# Reading the interface between a minibinder and TusB

The target was TusB, a sulfurtransferase complex subunit from Pseudomonadota: MTLHLLSRMIETREVAALLNATLRPGDTCLFIQSGVYLAVNNRFGELFSSPVSETVNFRALADHVSARGLSDLLAPKIHTIDYTEFVTLSAENDKCITW

The starting design was a minibinder of 73 residues: SLSRRERRALARSAAYQELEEEFSKNLEKFLKVVKKEIKKAGDDKKKVEKGYAKKLKQAFKEFEKAMDAAAAA

Folding the sequences together gives this model.
Amino acid sequence: MTLHLLSRMIETREVAALLNATLRPGDTCLFIQSGVYLAVNNRFGELFSSPVSETVNFRALADHVSARGLSDLLAPKIHTIDYTEFVTLSAENDKCITW
Amino acid sequence: SLSRRERRALARSAAYQELEEEFSKNLEKFLKVVKKEIKKAGDDKKKVEKGYAKKLKQAFKEFEKAMDAAAAA
Repeated sequence: MTLHLLSRMIETREVAALLNATLRPGDTCLFIQSGVYLAVNNRFGELFSSPVSETVNFRALADHVSARGLSDLLAPKIHTIDYTEFVTLSAENDKCITW
Repeated sequence: SLSRRERRALARSAAYQELEEEFSKNLEKFLKVVKKEIKKAGDDKKKVEKGYAKKLKQAFKEFEKAMDAAAAA
């Protein structure tokens, strides 16, 4: 399974389409840094509207969410994690892709 | 020719790209090391995970500081 690190805004539909085509059941998307803006309710739904999103785990790094004032704005599917959980996710997944 | 303001903005943008690219490469290398060391850890897995979590937190803190310094330049 693959860990997808979303570290910045996805501004183009081409990158968004590539991301969605690359996702596989059981993969995890982890939002970090400026990428946490993609985890906000309306933006998240626009980006992850395909059926595969129902089979993907969505996580956001708590410190990065709170630093940007977004804690109350996250989409319902998003679960926050700490740095220990980030390390665990990295070790549990076969591949890591940065977007 | 470019104005003084335009030259500073261009240099600042280039500095951001360079910092982001370098950090992304270092993060990838760090996570590969993390994976290997956790597989080796055995009974010490949780202790090793906590140690790398501290290093990862510090790495992000230093990166944000470098980005802030580049913005101020």

The binder laid two helices across TusB. Its second helix set Leu56 and Phe60 against the target's aromatic Tyr83 and Phe86, with binder Glu49 and Tyr52 beside target Val87. From its first helix, Leu31 reached target Phe86, while Lys35 and Ile38 met target Ala91. Nearby lay a more polar part of TusB, including Ser7, Arg8, Gln33 and Thr98.

All structures and outcomes were computed rather than measured, with changes in binding judged by how a structure prediction model scored each interface. Each candidate was made from the best design so far, with substitutions chosen by a script.

## The aromatic patch and its borders

The candidate K50E/K57Y/E64I was predicted to be strongly deleterious. All three substitutions lay on the binder's second helix. Tyr57 leaned on target Tyr83 as the lysine had, position 50 made no lasting contact in either form, and Ile64 gave up only a faint touch with target Arg68. These contacts did not explain so large a loss.

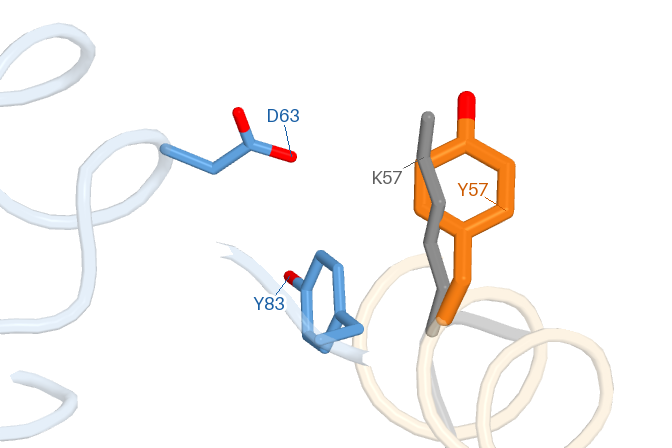
The K57Y substitution is shown near target Asp63 and Tyr83, with the old side chain in gray, the new one in orange and target residues in blue. Throughout, dashed lines are the polar contacts of just the one model drawn; the text goes by what most predictions agree on, which may be fewer bonds.

L56D/F60Y was computed to be highly unfavorable. Binder Leu56 had rested against target Tyr83 and Phe86, and binder Phe60 had touched both rings as well as target Ile32, Gln33 and His64. Afterward, the binder could not be placed with confidence. Burying a charged aspartate against aromatic rings is costly, and the tyrosine hydroxyl may have lacked room or a partner, so either could have contributed.

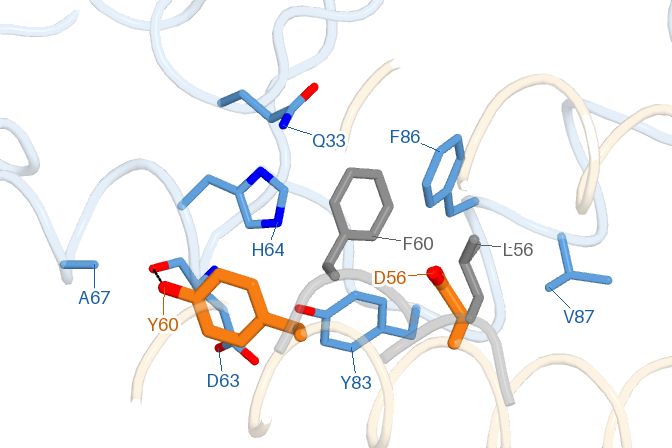
L56D/F60Y is shown among target Gln33, His64, Tyr83, Phe86 and their neighbors.

F23W/K35E/A53N was far inferior to the starting design by the score, and it too had no reliable placement. Binder Lys35 had lain against target Ala91 and hydrogen-bonded to the backbone of target Asn93 and Asp94. Glutamate cannot donate such bonds, which offered one explanation. However, the candidate also enlarged binder Phe23, which had grazed target Gln33, and binder Ala53, which had sat against target Tyr83 and Thr84.

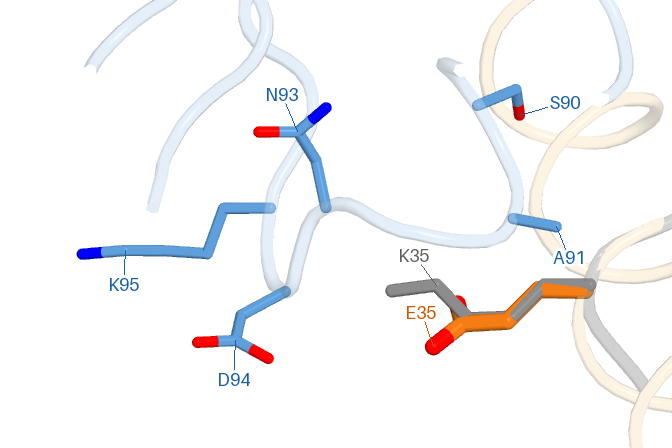
K35E is shown beside target Ser90, Ala91, Asn93, Asp94 and Lys95.

L31N/E49K was predicted to be deleterious. On the binder's first helix, Asn31 exchanged the leucine's contact with target Phe86 for a hydrogen bond to target Ser90 and contact with Cys96. On the second, Lys49 stayed against target Val87 and Thr88 but lost the glutamate's hydrogen bond to the threonine. Binder Leu27 also gained contact with target Leu5. The additions may not have repaid the loss of nonpolar cover over Phe86.

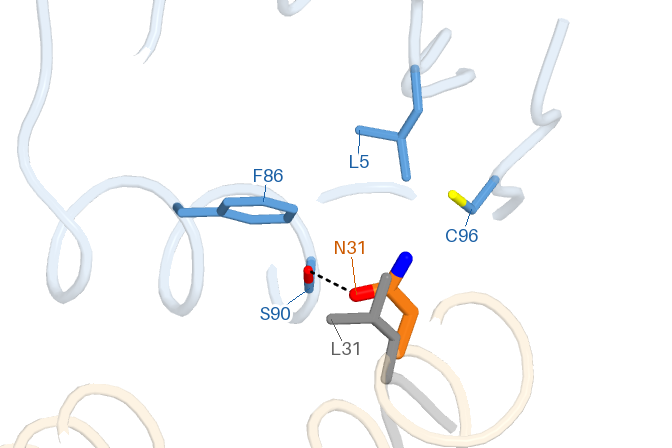
L31N is shown with target Leu5, Phe86, Ser90 and Cys96.

Q58K/F63Q was predicted to be neutral and was not carried forward. Binder position 58 engaged the target in neither form. Binder Phe63 had packed against target Gln33, which the new glutamine only brushed, while binder Glu20 picked up contacts with target Arg8, Gln33 and the Ser34 backbone. Either the ring at 63 mattered little or those gains offset its removal.

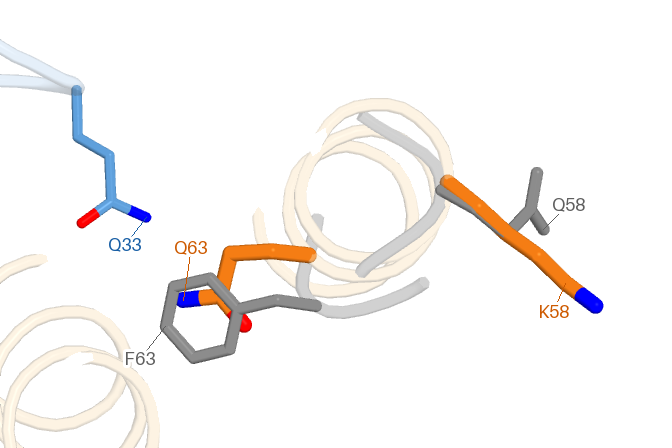
Q58K/F63Q is shown with target Gln33.

L56Y/F60L was computed to be strongly unfavorable. Where the binder's original pair had fitted around target Tyr83 and Phe86, the model found no dependable arrangement. The candidate still offered one aromatic and one aliphatic side chain, in reverse order, which suggested that this patch needed a particular shape as well as hydrophobicity.

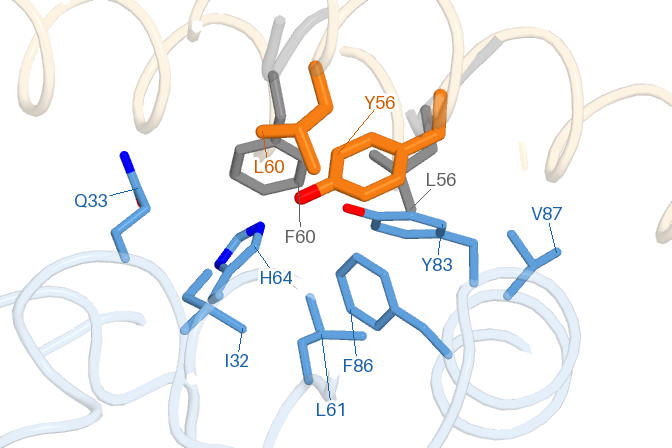
L56Y/F60L is shown amid target residues including Ile32, Leu61, His64, Tyr83 and Phe86.

By the score, L31Q/V34M was inferior to the starting design. Binder Gln31 hydrogen-bonded to target Ser90 but left Phe86, and the longer Met34 settled against target Val87, which the valine had scarcely reached. Binder Lys35 shifted from target Ala91 to Ser90, and binder Glu20 and Ser24 bonded to target Ser34 and Ser7, respectively. Both amides tried at position 31 had thus traded hydrophobic packing for a hydrogen bond. That was probably a poor exchange, since a polar group must shed water to form such a bond, although neither substitution was tested alone.

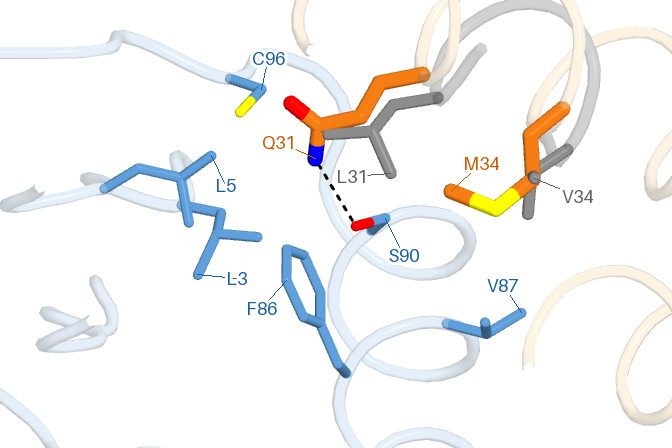
L31Q/V34M is shown near target Phe86, Val87, Ser90 and Cys96.

## Around target Val87 and the outer rim

E20Q/E49I was predicted to be beneficial and became the best design so far. Binder Glu20 had only skimmed target Arg8, whereas Gln20 lay against it and hydrogen-bonded to target Ser7 and Gln33. Binder Ile49 lost the bond to target Thr88 but gave Val87 a nonpolar neighbor. Farther out, binder Arg7 met target Arg68, and binder Arg8 met target Met9 and Tyr37. An amide that both donates and accepts hydrogen bonds plausibly suited the polar site, as isoleucine suited the valine, but their contributions could not be separated.

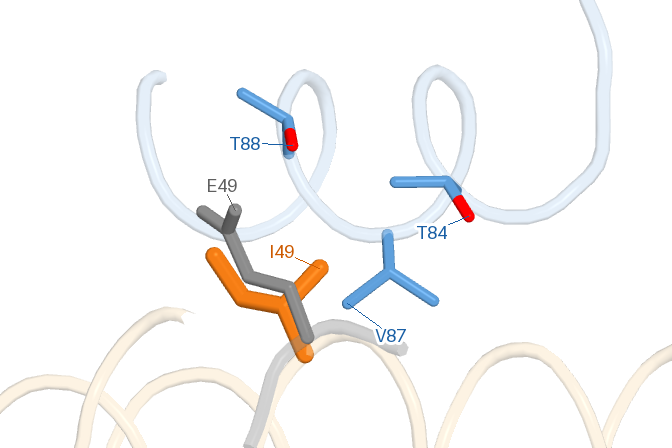
E49I is shown beside target Thr84, Val87 and Thr88.

Made on this new background, E28G/A53E was computed to be unfavorable. Binder Glu28 had touched and hydrogen-bonded to target Thr98, and glycine did neither. Binder Glu53 kept the alanine's contacts with target Tyr83 and Thr84 and added a bond to Thr84, while binder Lys35 gained packing against target Asp94. The lost Thr98 interaction and glycine's tendency to loosen helices were plausible causes, though a charge at 53 may also have been costly.

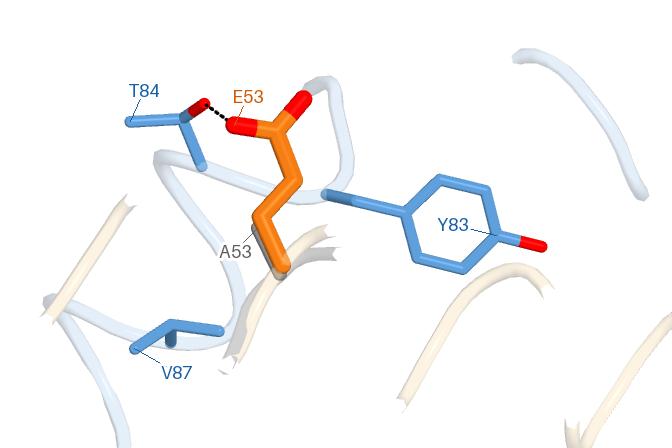
A53E is shown with target Tyr83, Thr84 and Val87.

A11P/E64I was level with the best design so far by the score and was set aside. Binder Pro11 lost the alanine's marginal contacts with target Met9 and Ser34. Binder Ile64 removed the salt bridge that Glu64 made with target Arg68 in this background, and the contacts recently gained by binder Arg7 and Arg8 disappeared too. These rim interactions therefore seemed dispensable.

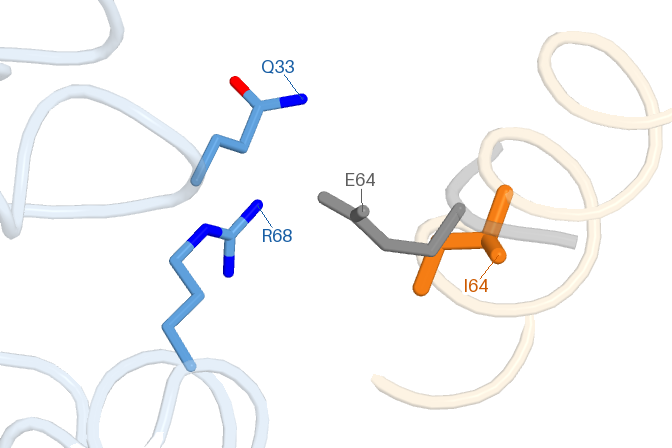
E64I is shown with target Gln33 and Arg68.

The candidate R4I/E64L was predicted to be deleterious. Near the binder's N-terminus, Arg4 had rested on target Leu70, whereas Ile4 lay against target Arg68. Binder Leu64 could not keep the salt bridge to that arginine, and binder Arg7 also lost touch with it. The preceding candidate had tolerated both losses, so they were unlikely to be the whole explanation.

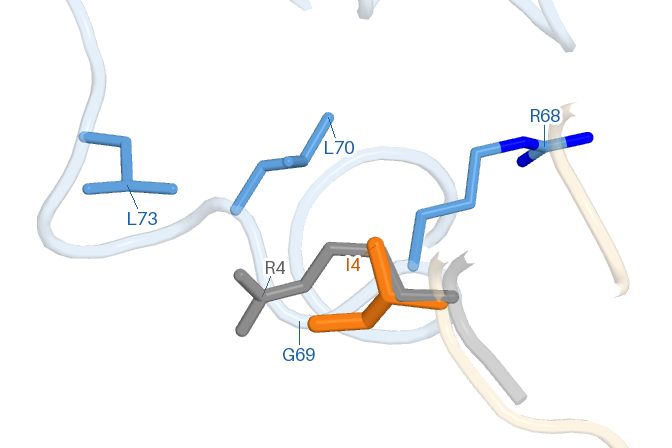
R4I is shown near target Arg68, Gly69, Leu70 and Leu73.

R4H/A53V was computed to be neutral and was not retained. Binder His4 left target Leu70 and only grazed Arg68 and Gly69, suggesting that the Leu70 contact was also optional. Binder Val53 added target Val87 to the alanine's contacts, but binder Tyr52 lost its own contact there, so one may simply have replaced the other. Binder Leu31 also reached target Ser90.

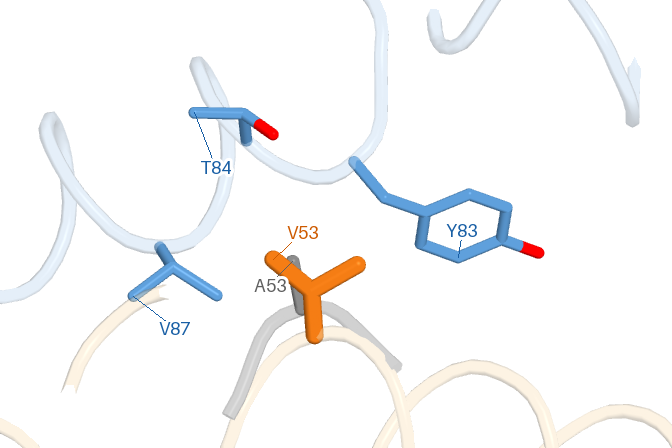
A53V is shown against target Tyr83, Thr84 and Val87.

Y52H/L56R was inferior by the score. Binder His52 preserved the contact with target Val87, but Arg56 touched only target Phe86, where leucine had spanned Tyr83 as well. New contacts from binder Leu27, Leu31 and Phe60 to target Phe86, Cys96 and Leu61, respectively, did not compensate. Aspartate, tyrosine and arginine at 56 had each appeared in a poorer candidate, always with another substitution, consistent with a preference for a compact nonpolar side chain.

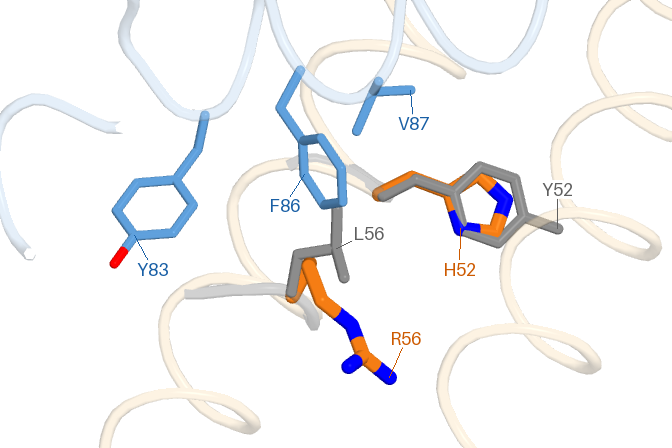
Y52H/L56R is shown with target Tyr83, Phe86 and Val87.

A53Q/F63V was predicted to be neutral, leaving the best design so far unchanged. Binder Gln53 stayed against target Tyr83 and Thr84, so this position apparently did not require a small residue. Binder Val63 hardly reached target Gln33, which gained a hydrogen bond with binder Glu64 as binder Gln20 switched to target Ser34. Binder Leu31 again met target Ser90. Once more, removing the ring at 63 was tolerated while other contacts rearranged.

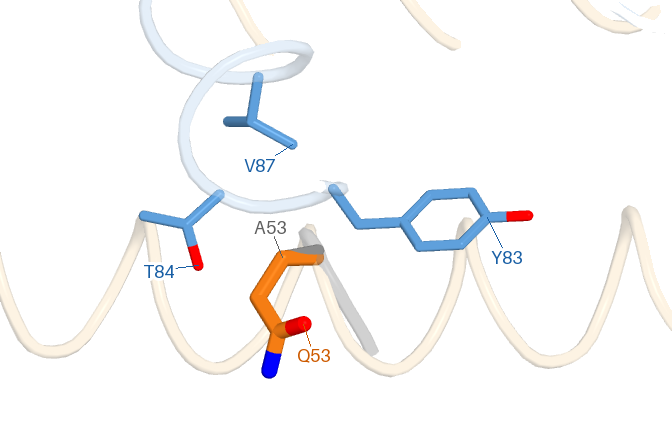
A53Q is shown beside target Tyr83, Thr84 and Val87.

## The target's Ser7 loop and the helix bearing Val87

Q17D/S24N was computed to be favorable and was carried forward. On the binder's first helix, Ser24 had been only just within reach of target Ser7 and Thr98. The longer Asn24 hydrogen-bonded to the former and packed against the latter. Binder Leu31 and Ile49 gained contacts with target Ser90 and Thr84, respectively, while the rim contacts of binder Arg7 and Arg8 fell away. Position 17 had no persistent partner in either form, making Asn24 the more direct explanation, though an indirect effect of Asp17 remained possible.

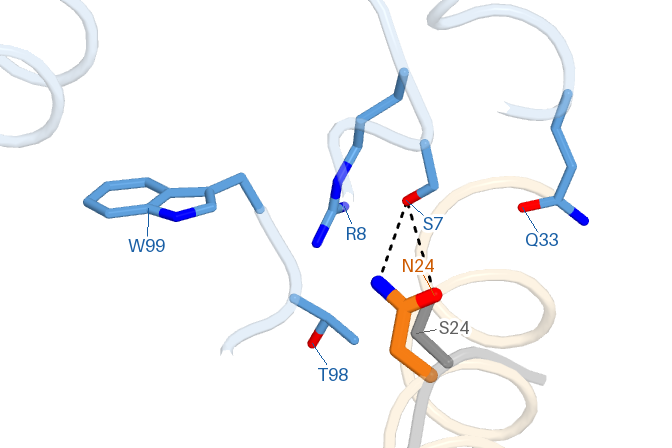
S24N is shown among target Ser7, Arg8, Gln33, Thr98 and Trp99.

Y16Q/Y52F/E64D was superior by the score to that design and replaced it. Binder positions 16 and 64 had no stable target contact before or after. Binder Phe52 lay against target Val87 as the tyrosine had, and binder Leu31 gained contact with target Cys96. A ring without a hydroxyl may have better suited the nonpolar valine, but the contacts did not reveal which substitution was responsible.

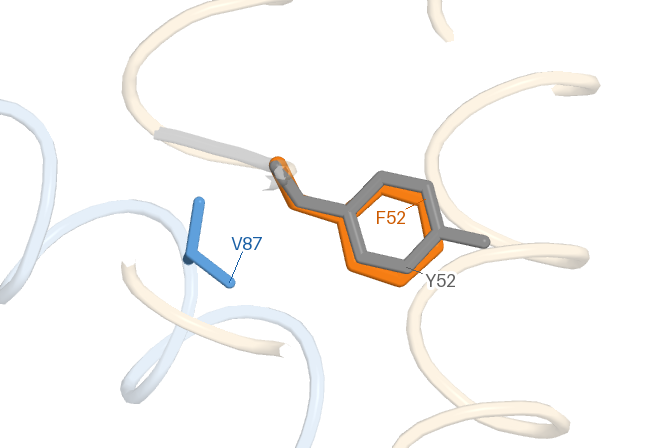
Y52F is shown next to target Val87.

## The whole interface

That candidate was the best overall. It carried Y16Q/Q17D/E20Q/S24N/E49I/Y52F/E64D, had a confidently predicted interface, and was far superior to the starting design by the score.

Its sequence was: SLSRRERRALARSAAQDELQEEFNKNLEKFLKVVKKEIKKAGDDKKKVIKGFAKKLKQAFKEFDKAMDAAAAA

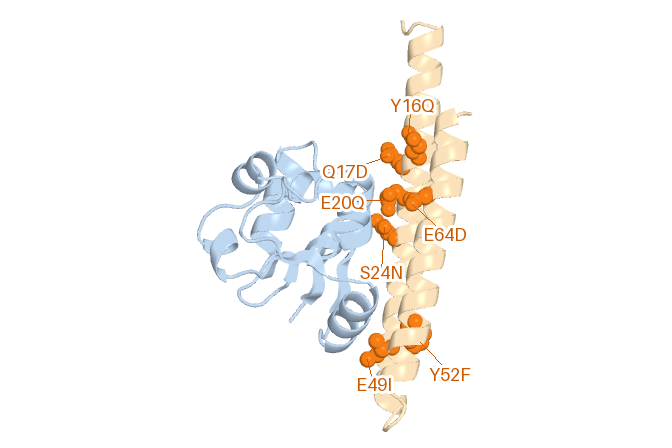
The final complex is shown with the target in pale blue, the binder in pale orange and the side chains that differ from the start as orange spheres.

The predictions favored a closely fitted hydrophobic center, with binder Leu56 and Phe60 over target Tyr83 and Phe86, and binder Leu31 covering Phe86 from the other helix. The best design extended this surface with nonpolar Ile49 and Phe52 around target Val87, and kept Ile38 against target Ala91.

Along the binder's first helix, the predictions favored polar side chains long enough to reach their partners. The amides of Gln20 and Asn24 bonded to target Gln33 and Ser7, Glu28 to target Thr98, and Lys35 to the target backbone at Asn93 and Asp94. Binder Glu21 added a salt bridge with target Arg8. Binder positions 53, 63 and 64 accepted some variety, and the rim contacts near the binder's N-terminus appeared optional.

Because substitutions always came in groups, these preferences remained inferences. The predictions argued against charge or altered shape at the binder's 56 and 60 pair, polar residues at 31, glycine at 28 and charge reversal at 35. They favored adding hydrogen bonds at the polar edge while leaving the hydrophobic center intact.